# A minibinder interface on FlgI

The binder covers a patch of FlgI, the flagellar basal body P-ring protein from Reinekea, formed by helices, a strand and adjoining loops. The patch has a hydrophobic centre with charged and polar side chains around it.

Target sequence: MKTIFLILLISLSMAAHAEPLGNLASVEDGLDSTNLDNVSDDYIRLTLNVASYQTASAIKNAVESWLGPDMVIVESASLLKIQAPRDSTARVEFLSALLNLDIQ

Starting binder: DKEKLERLSKTMRLRLFFILRNIIRKNLNDDKPDRFISKLTSALLSGDDKLEDVLKLLPKNAKDPELLKRFKIQITNFRRFKKLLEDQ

This is the structural model for those sequences.
Amino acid sequence: MKTIFLILLISLSMAAHAEPLGNLASVEDGLDSTNLDNVSDDYIRLTLNVASYQTASAIKNAVESWLGPDMVIVESASLLKIQAPRDSTARVEFLSALLNLDIQ
Amino acid sequence: DKEKLERLSKTMRLRLFFILRNIIRKNLNDDKPDRFISKLTSALLSGDDKLEDVLKLLPKNAKDPELLKRFKIQITNFRRFKKLLEDQ
């Protein structure tokens, strides 16, 4: 077996893996009401486990393909704000779907 | 597949909700439109023909003709998409 072929297969497998958003990020201030203001209630904050603008961009692309434009603000290589419902029941259901979203 | 159709309906509800909220926020200083948008979205996805009645519940400043035109375009697109899914 050619060593170059094995290296390429490993590289393709890593690049082709989809991961749920919940494996890549944590909710920072989702359901916690300690920092309430009216504008922040429209968003949840996600912190990436590993800072990466490529990962942040992949998350933005996946969310906006799912739900449309203007859903995600990339604040840094590790911090995203994603639009969410303000109603607590709808917000919890949305977070469950969001964290299970497959990210390429 | 009933489960696939139900997931698509939830996605359509969310897409319409966020599109309408973005339009309101870009054109108004109303920071709590969610309840009106949720009622509008639910009525439209259920096939309710009371669109004009629900639009009358929008704040007076949200009745700007250009804003209402953008709303009607999004609503029409989602009604067509919903009908296509139901015809499968």

All structures and binding changes described here are computational predictions, not experimental observations. Each mutant carries swaps in the binder and is compared with the template, the best design up to that point.

## The rim around target Asp42 and Trp66

R25K + K32Q changes binder Arg25, which forms a salt bridge from helix 1 to target Asp42, and loop residue Lys32, which has no steady contact. The mutant's predicted hold on the target is far weaker, and no reliable bound arrangement emerges. Lysine keeps the charge but may lack the reach and hydrogen-bonding geometry of arginine, although the loop swap could also be responsible.

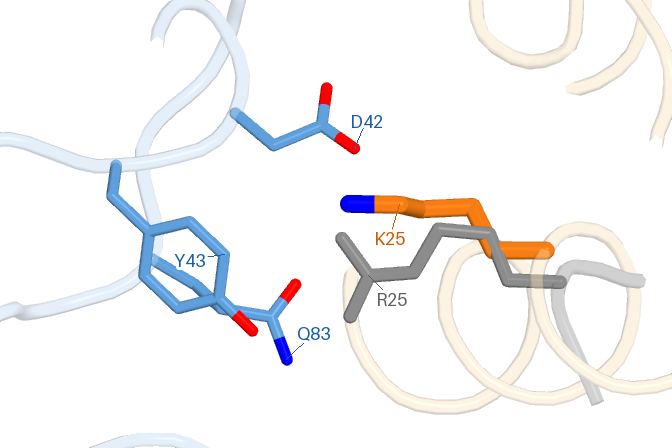
R25K overlaid on the template's pose near target Asp42, Tyr43 and Gln83, with the old side chain gray, the new one orange and target residues blue. Each close-up shows one of several predicted models, with close polar atoms joined by dashes; the text goes by what most predictions agree on, which may be fewer bonds.

T11M + T41Y replaces binder Thr11, a helix 1 residue hydrogen-bonded to target Trp66, and Thr41, which makes no lasting contact from helix 2. The modelled grip tightens, and this mutant becomes the template. Met11 lies against target Trp66 with a backbone hydrogen bond, while Tyr41 rests on target Ala90 and Glu93 and hydrogen-bonds to the latter. The binder also shifts: its Arg7 reaches target Asn100 and its Lys10 and Arg13 reach Glu93, while its Leu14 and Arg15 stop packing against Leu67. The larger side chains probably bury more surface, but their contributions cannot be separated.

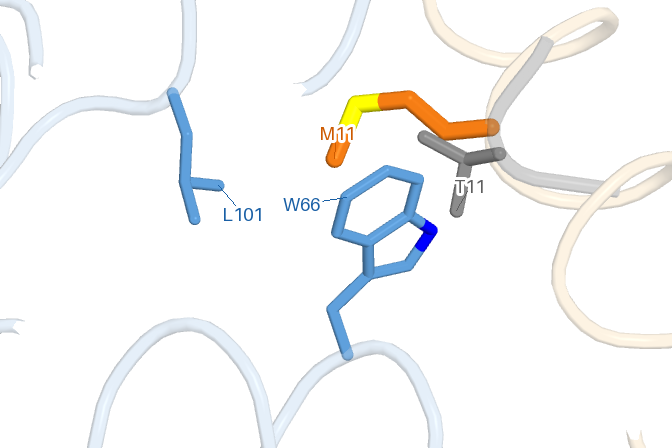
T11M beside target Trp66 and Leu101, with the old binder overlaid on the new pose.

R21N + S38H alters binder Arg21, which pairs with target Asp42 and hydrogen-bonds to Gln83 and the Ala84 backbone, and Ser38, which grazes target Asp87. With these swaps, affinity will probably fall sharply. Binder His38 settles against target Asp87, but Asn21 holds no steady contact, and the bonds from binder Arg13 and Tyr41 to target Glu93 disappear. Asparagine seems too short to take over arginine's polar network.

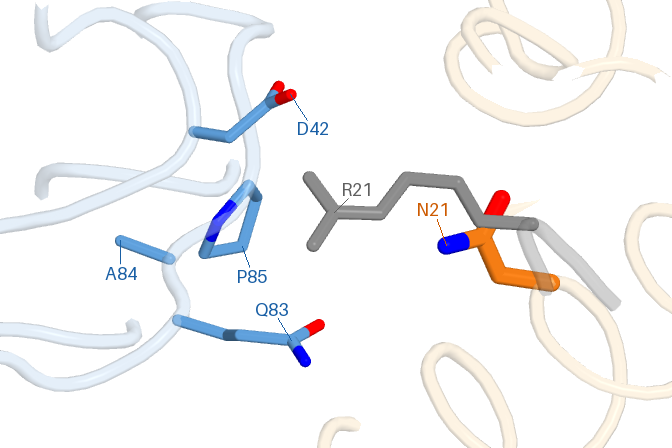
R21N with target Asp42, Gln83, Ala84 and Pro85.

R15K + D48P changes binder Arg15, which hydrogen-bonds to the backbone of target Trp66, and Asp48, in helix 3 with no target contact. The binder carrying both is predicted to outperform the template in binding, and replaces it. Lys15 only brushes target Trp66 and Leu67, and Pro48 makes no steady contact, so the contacts do not explain the gain. Proline might stiffen the beginning of helix 3.

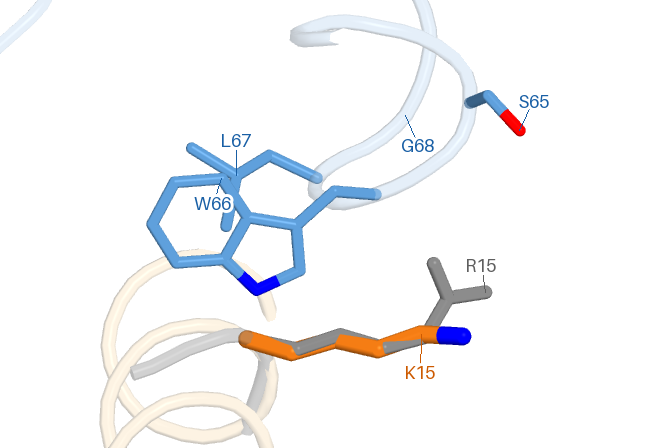
R15K next to target Ser65, Trp66, Leu67 and Gly68.

S38T + G47S involves binder Ser38, in marginal contact with target Asp87, and Gly47, a loop residue with no target partner. If these swaps were made, binding would probably be about the same, so the template stays. Thr38 just skims target Asp87 and Ser47 finds no partner, as might be expected of small changes at the periphery.

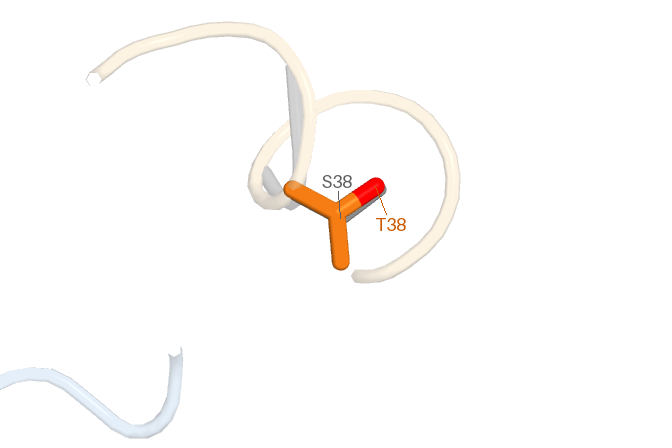
S38T, with no target residue close enough to be drawn.

## The central patch and its flanks

F18G + D34E replaces binder Phe18, which nestles among target Leu67, Met71, Gln83, Ala84, Pro85 and Phe94, and Asp34, which forms a salt bridge with target Arg86. After these swaps, the binder likely binds much more loosely. Gly18 hardly reaches target Leu67, Glu34 loses the bridge, and the binder moves, giving up the contacts of its Lys10 and Arg13 with target Glu93. Removing the ring probably leaves a hydrophobic gap that new packing by binder Met11 and Leu14 cannot make up for.

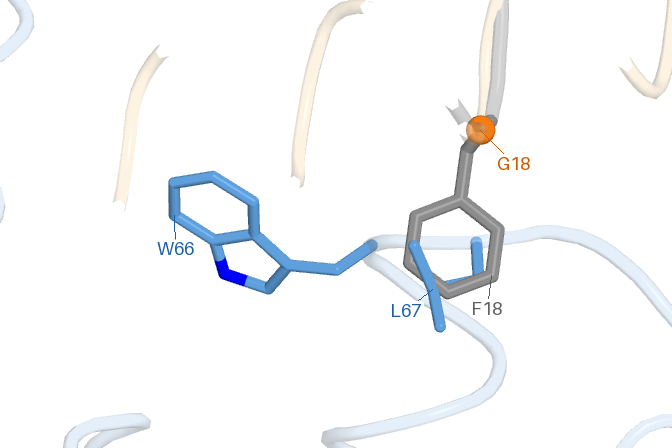
F18G near target Trp66 and Leu67, with the old binder overlaid on the new pose.

K10E + R25Y removes two positive charges. Binder Lys10 lies against target Glu93 and hydrogen-bonds to Ser96, while binder Arg25 pairs with target Asp42, close to the like-charged Arg86. This mutant's computed hold is weaker. Glu10 touches target Ala97 but puts a negative charge beside Glu93, and Tyr25 makes only glancing contact with target Asp42. Both swaps plausibly worsen the charge match to the acidic rim.

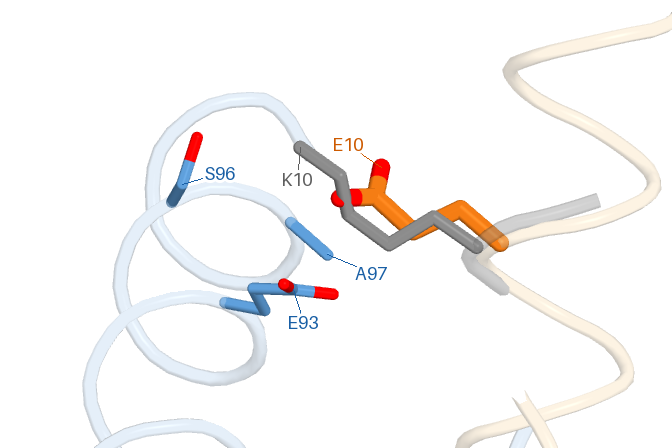
K10E with target Glu93, Ser96 and Ala97.

M11Y + F18Y puts tyrosine in place of binder Met11, on target Trp66, and Phe18, in the central patch. The predicted grip loosens greatly. Tyr11 keeps its hold on target Trp66 and adds packing and backbone hydrogen bonds at Ala97 and Leu101. Tyr18, however, retains only target Leu67, Met71 and Pro85. The patch may have no room for a hydroxyl, or the bulkier Tyr11 may pull the ring out of place.

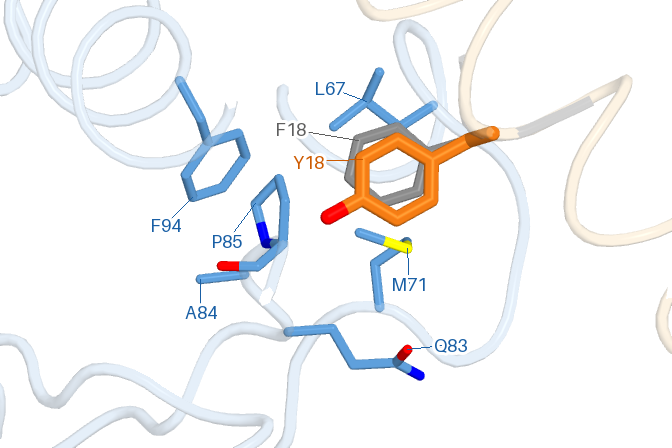
F18Y among target Leu67, Met71, Gln83, Ala84, Pro85 and Phe94, with the old binder overlaid on the new pose.

F17L + F18G changes binder Phe17, which rests on target Pro85, and its neighbour Phe18 in the central patch. With both swaps, affinity will probably drop steeply. The mutant has no dependable docked position, presumably because the two rings supply much of the nonpolar surface that seats helix 1.

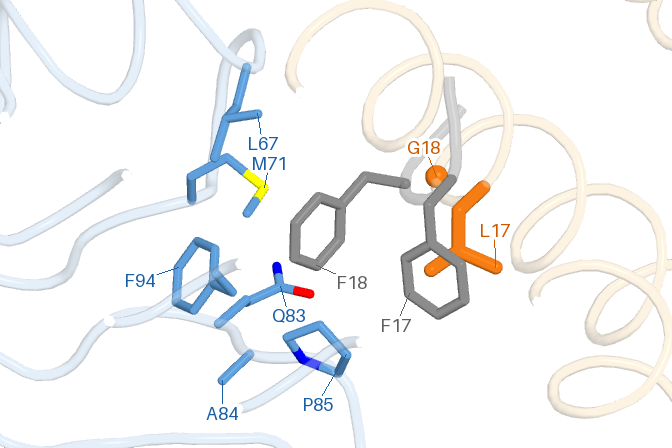
F17L + F18G overlaid on the template's pose near target Leu67, Met71, Pro85 and Phe94.

L14Q + R21H replaces binder Leu14, which contacts target Trp66 and Phe94, and Arg21, which in this template hydrogen-bonds to target Gln83. The mutant is predicted to bind far less well than the template, and its placement is uncertain. Glutamine likely brings a polar amide into a greasy site, while histidine, like asparagine earlier, lacks arginine's reach.

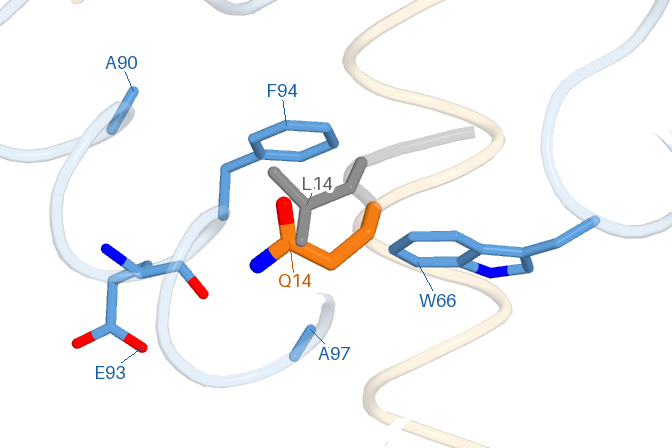
L14Q with target Trp66, Ala90, Glu93, Phe94 and Ala97.

## The beginning of binder helix 1

R7L + L14I changes binder Arg7, hydrogen-bonded to the backbone of target Asn100, and Leu14, against target Trp66 and Phe94. These swaps would probably leave binding essentially untouched, and they are not carried forward. Leu7 trades the hydrogen bond for packing against target Ala97, while Ile14 keeps both aromatic partners and adds target Glu93. Position 14 appears to accept another hydrophobic side chain of the same size.

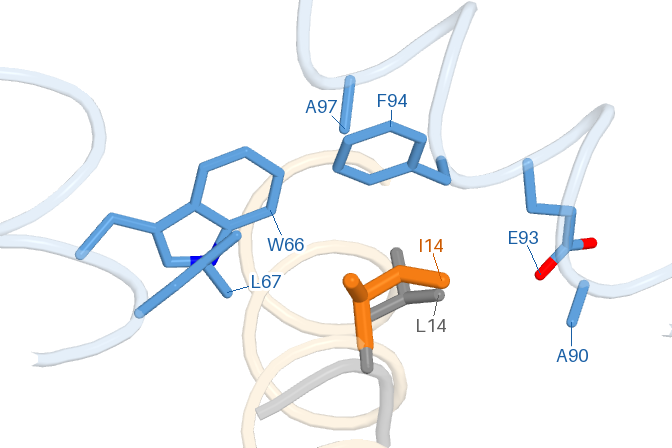
L14I with target Trp66, Leu67, Glu93 and Phe94.

R7N + F17I alters binder Arg7, at target Asn100, and Phe17, on target Pro85. After these swaps, the binder likely binds far more loosely. Asn7 merely grazes target Ala97, and Ile17 loses Pro85. Aromatic rings stack well on proline, and position 7 tolerated leucine, so losing the ring is the more plausible cause.

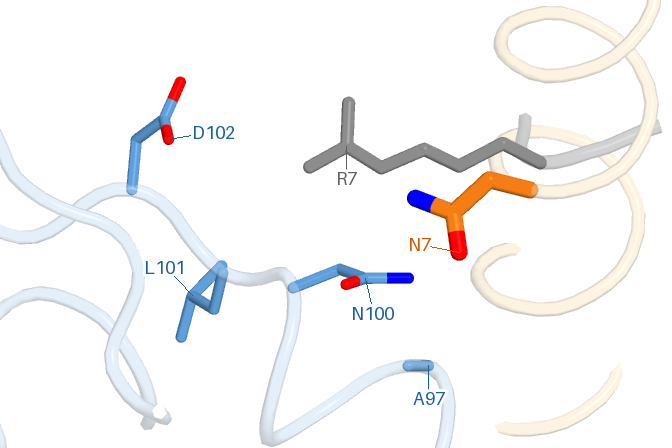
R7N near target Ala97, Asn100, Leu101 and Asp102.

## Where binder helices 1 and 2 meet the target

F18H + Y41A changes binder Phe18, in the central patch, and Tyr41, which covers target Thr89, Ala90 and Glu93 and hydrogen-bonds to Glu93. The mutant's modelled hold is much weaker, with no trustworthy binding geometry. Histidine is smaller and more polar than phenylalanine, and alanine cannot span tyrosine's footprint, so both helices probably lose an anchor.

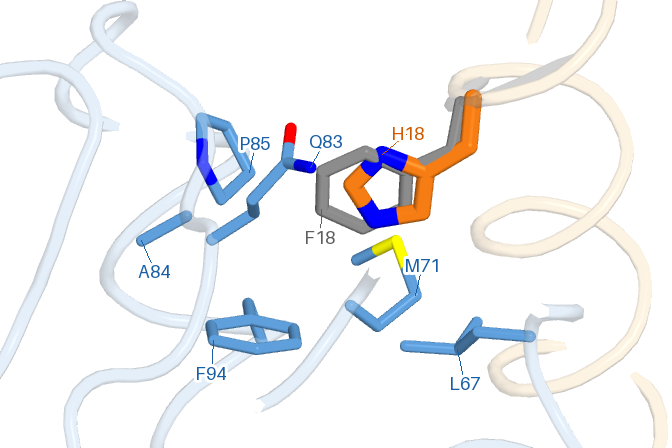
F18H overlaid on the template's pose among target Leu67, Met71, Pro85 and Phe94.

R25I + Y41M replaces binder Arg25, the partner of target Asp42, and Tyr41, which stretches from target Thr89 to Glu93. The computed grip loosens markedly. Ile25 has no steady contact, and Met41 reaches only target Ala90. Nonpolar side chains can supply neither the salt bridge nor the hydrogen bond, which probably accounts for the decline.

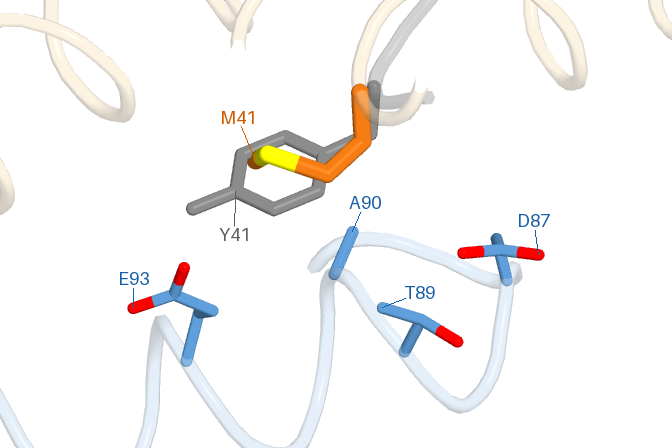
Y41M with target Asp87, Thr89, Ala90 and Glu93.

R7Q + K15R changes binder Arg7, bonded to the target Asn100 backbone, and reverts Lys15, which lightly touches target Trp66 and Leu67. Affinity will probably stay put, and the template is kept. Gln7 skims target Ala97 and Asn100, while Arg15 hydrogen-bonds to the backbone of target Ser65 and Trp66. These effects may cancel, or neither position may matter much, which would point to Pro48 as the source of the earlier gain.

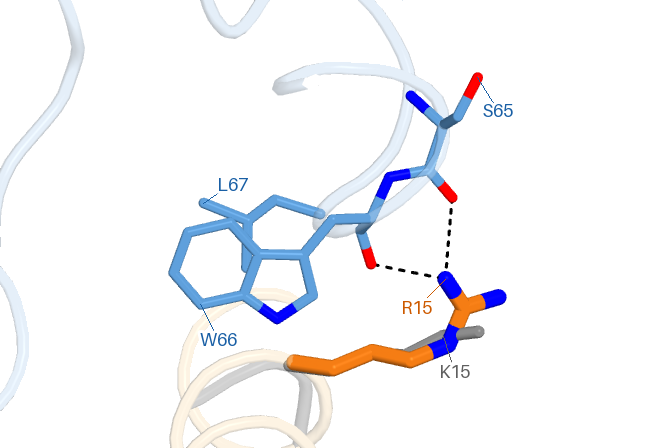
K15R beside target Ser65, Trp66 and Leu67.

L14I + F18L alters binder Leu14, on target Trp66 and Phe94, and Phe18, in the central patch. This mutant is expected to fall far short of the template in binding. The binder slides, so that Ile14 leaves target Trp66 for Pro85 and Ala90, and Leu18 keeps only target Ala84, Pro85 and Phe94. Binder Arg7, Lys10 and Met11 lose their hydrogen bonds. Since Ile14 was tolerated earlier, the likelier problem is that leucine cannot fill the space of the ring.

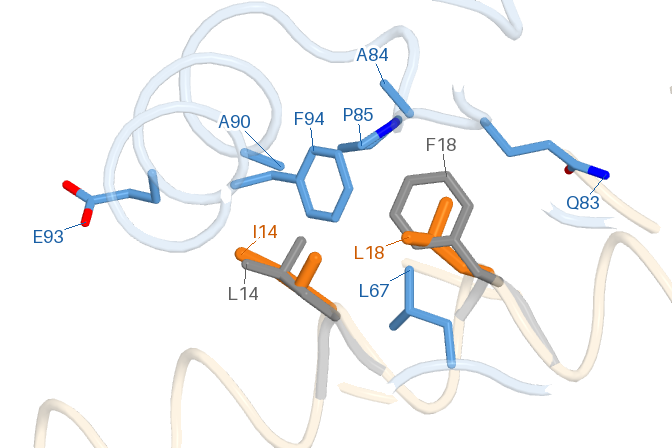
L14I + F18L near target Leu67, Ala84, Pro85, Ala90 and Phe94, with the old binder overlaid on the new pose.

L14G + Y41F changes binder Leu14, between target Trp66 and Phe94, and Tyr41, hydrogen-bonded to target Glu93. With these swaps, binding would probably be severely compromised, and no convincing complex is predicted. Glycine removes a hydrophobic side chain and may destabilize helix 1, so the cost of losing tyrosine's hydroxyl cannot be judged separately.

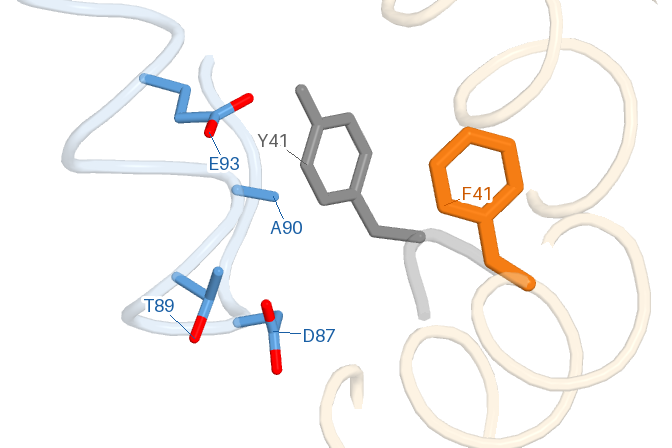
Y41F overlaid on the template's pose near target Asp87, Thr89, Ala90 and Glu93.

Y41V + L45M replaces binder Tyr41, on target Thr89, Ala90 and Glu93, and Leu45, in faint contact with target Thr89 and Glu93. After these swaps, the binder likely binds much more loosely. Neither new side chain holds a contact, and binder Asp31 takes over from Asp34 as the salt-bridge partner of target Arg86. Valine is probably too short to reach the target helix.

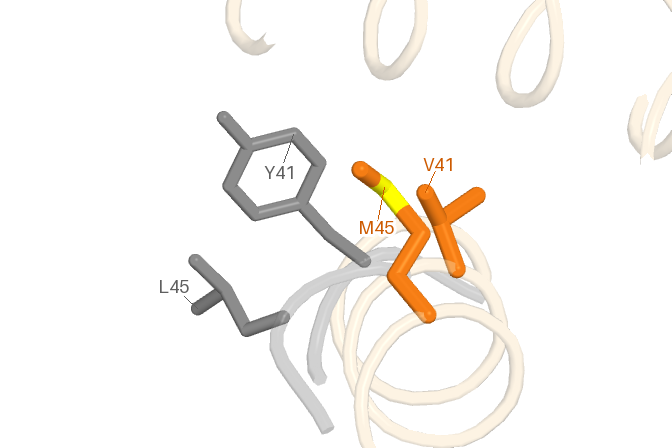
Y41V + L45M with the old binder overlaid on the new pose, and no target residue close enough to be drawn.

## The whole interface

The best design overall carries T11M + R15K + T41Y + D48P. Its interface is confidently modelled, and it is predicted to bind far better than the starting binder.

Final binder: DKEKLERLSKMMRLKLFFILRNIIRKNLNDDKPDRFISKLYSALLSGPDKLEDVLKLLPKNAKDPELLKRFKIQITNFRRFKKLLEDQ

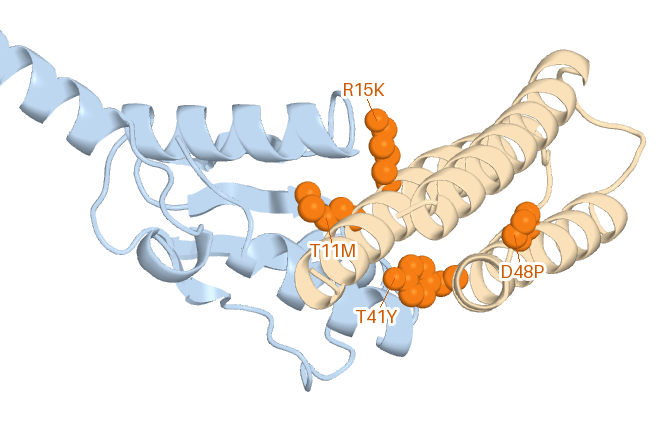
The final complex, with the target pale blue, the binder pale orange and the side chains that differ from the start as orange spheres.

Because the swaps come in pairs, preferences at single positions are inferences. The predictions favor a hydrophobic face on binder helix 1: Phe18 in the patch lined by target Leu67, Met71 and Phe94, Phe17 on target Pro85, leucine or isoleucine at 14, and Met11 against target Trp66. On helix 2 they favor Tyr41, which both covers target Thr89 and Ala90 and hydrogen-bonds to Glu93.

At the rim, they favor long, positively charged binder side chains: Lys10 and Arg13 near target Glu93, Arg21 at target Gln83, and Arg25 at target Asp42. Binder Asp34 supplies the opposite charge for target Arg86. Binder positions 7, 15, 38 and 47 tolerate some variation, and Pro48 may help indirectly.

The changes to avoid, on these predictions, are replacing the binder's rings at 17, 18 or 41, putting glycine or a polar residue at 14, replacing Arg21 or Arg25, and placing an acidic side chain beside target Glu93.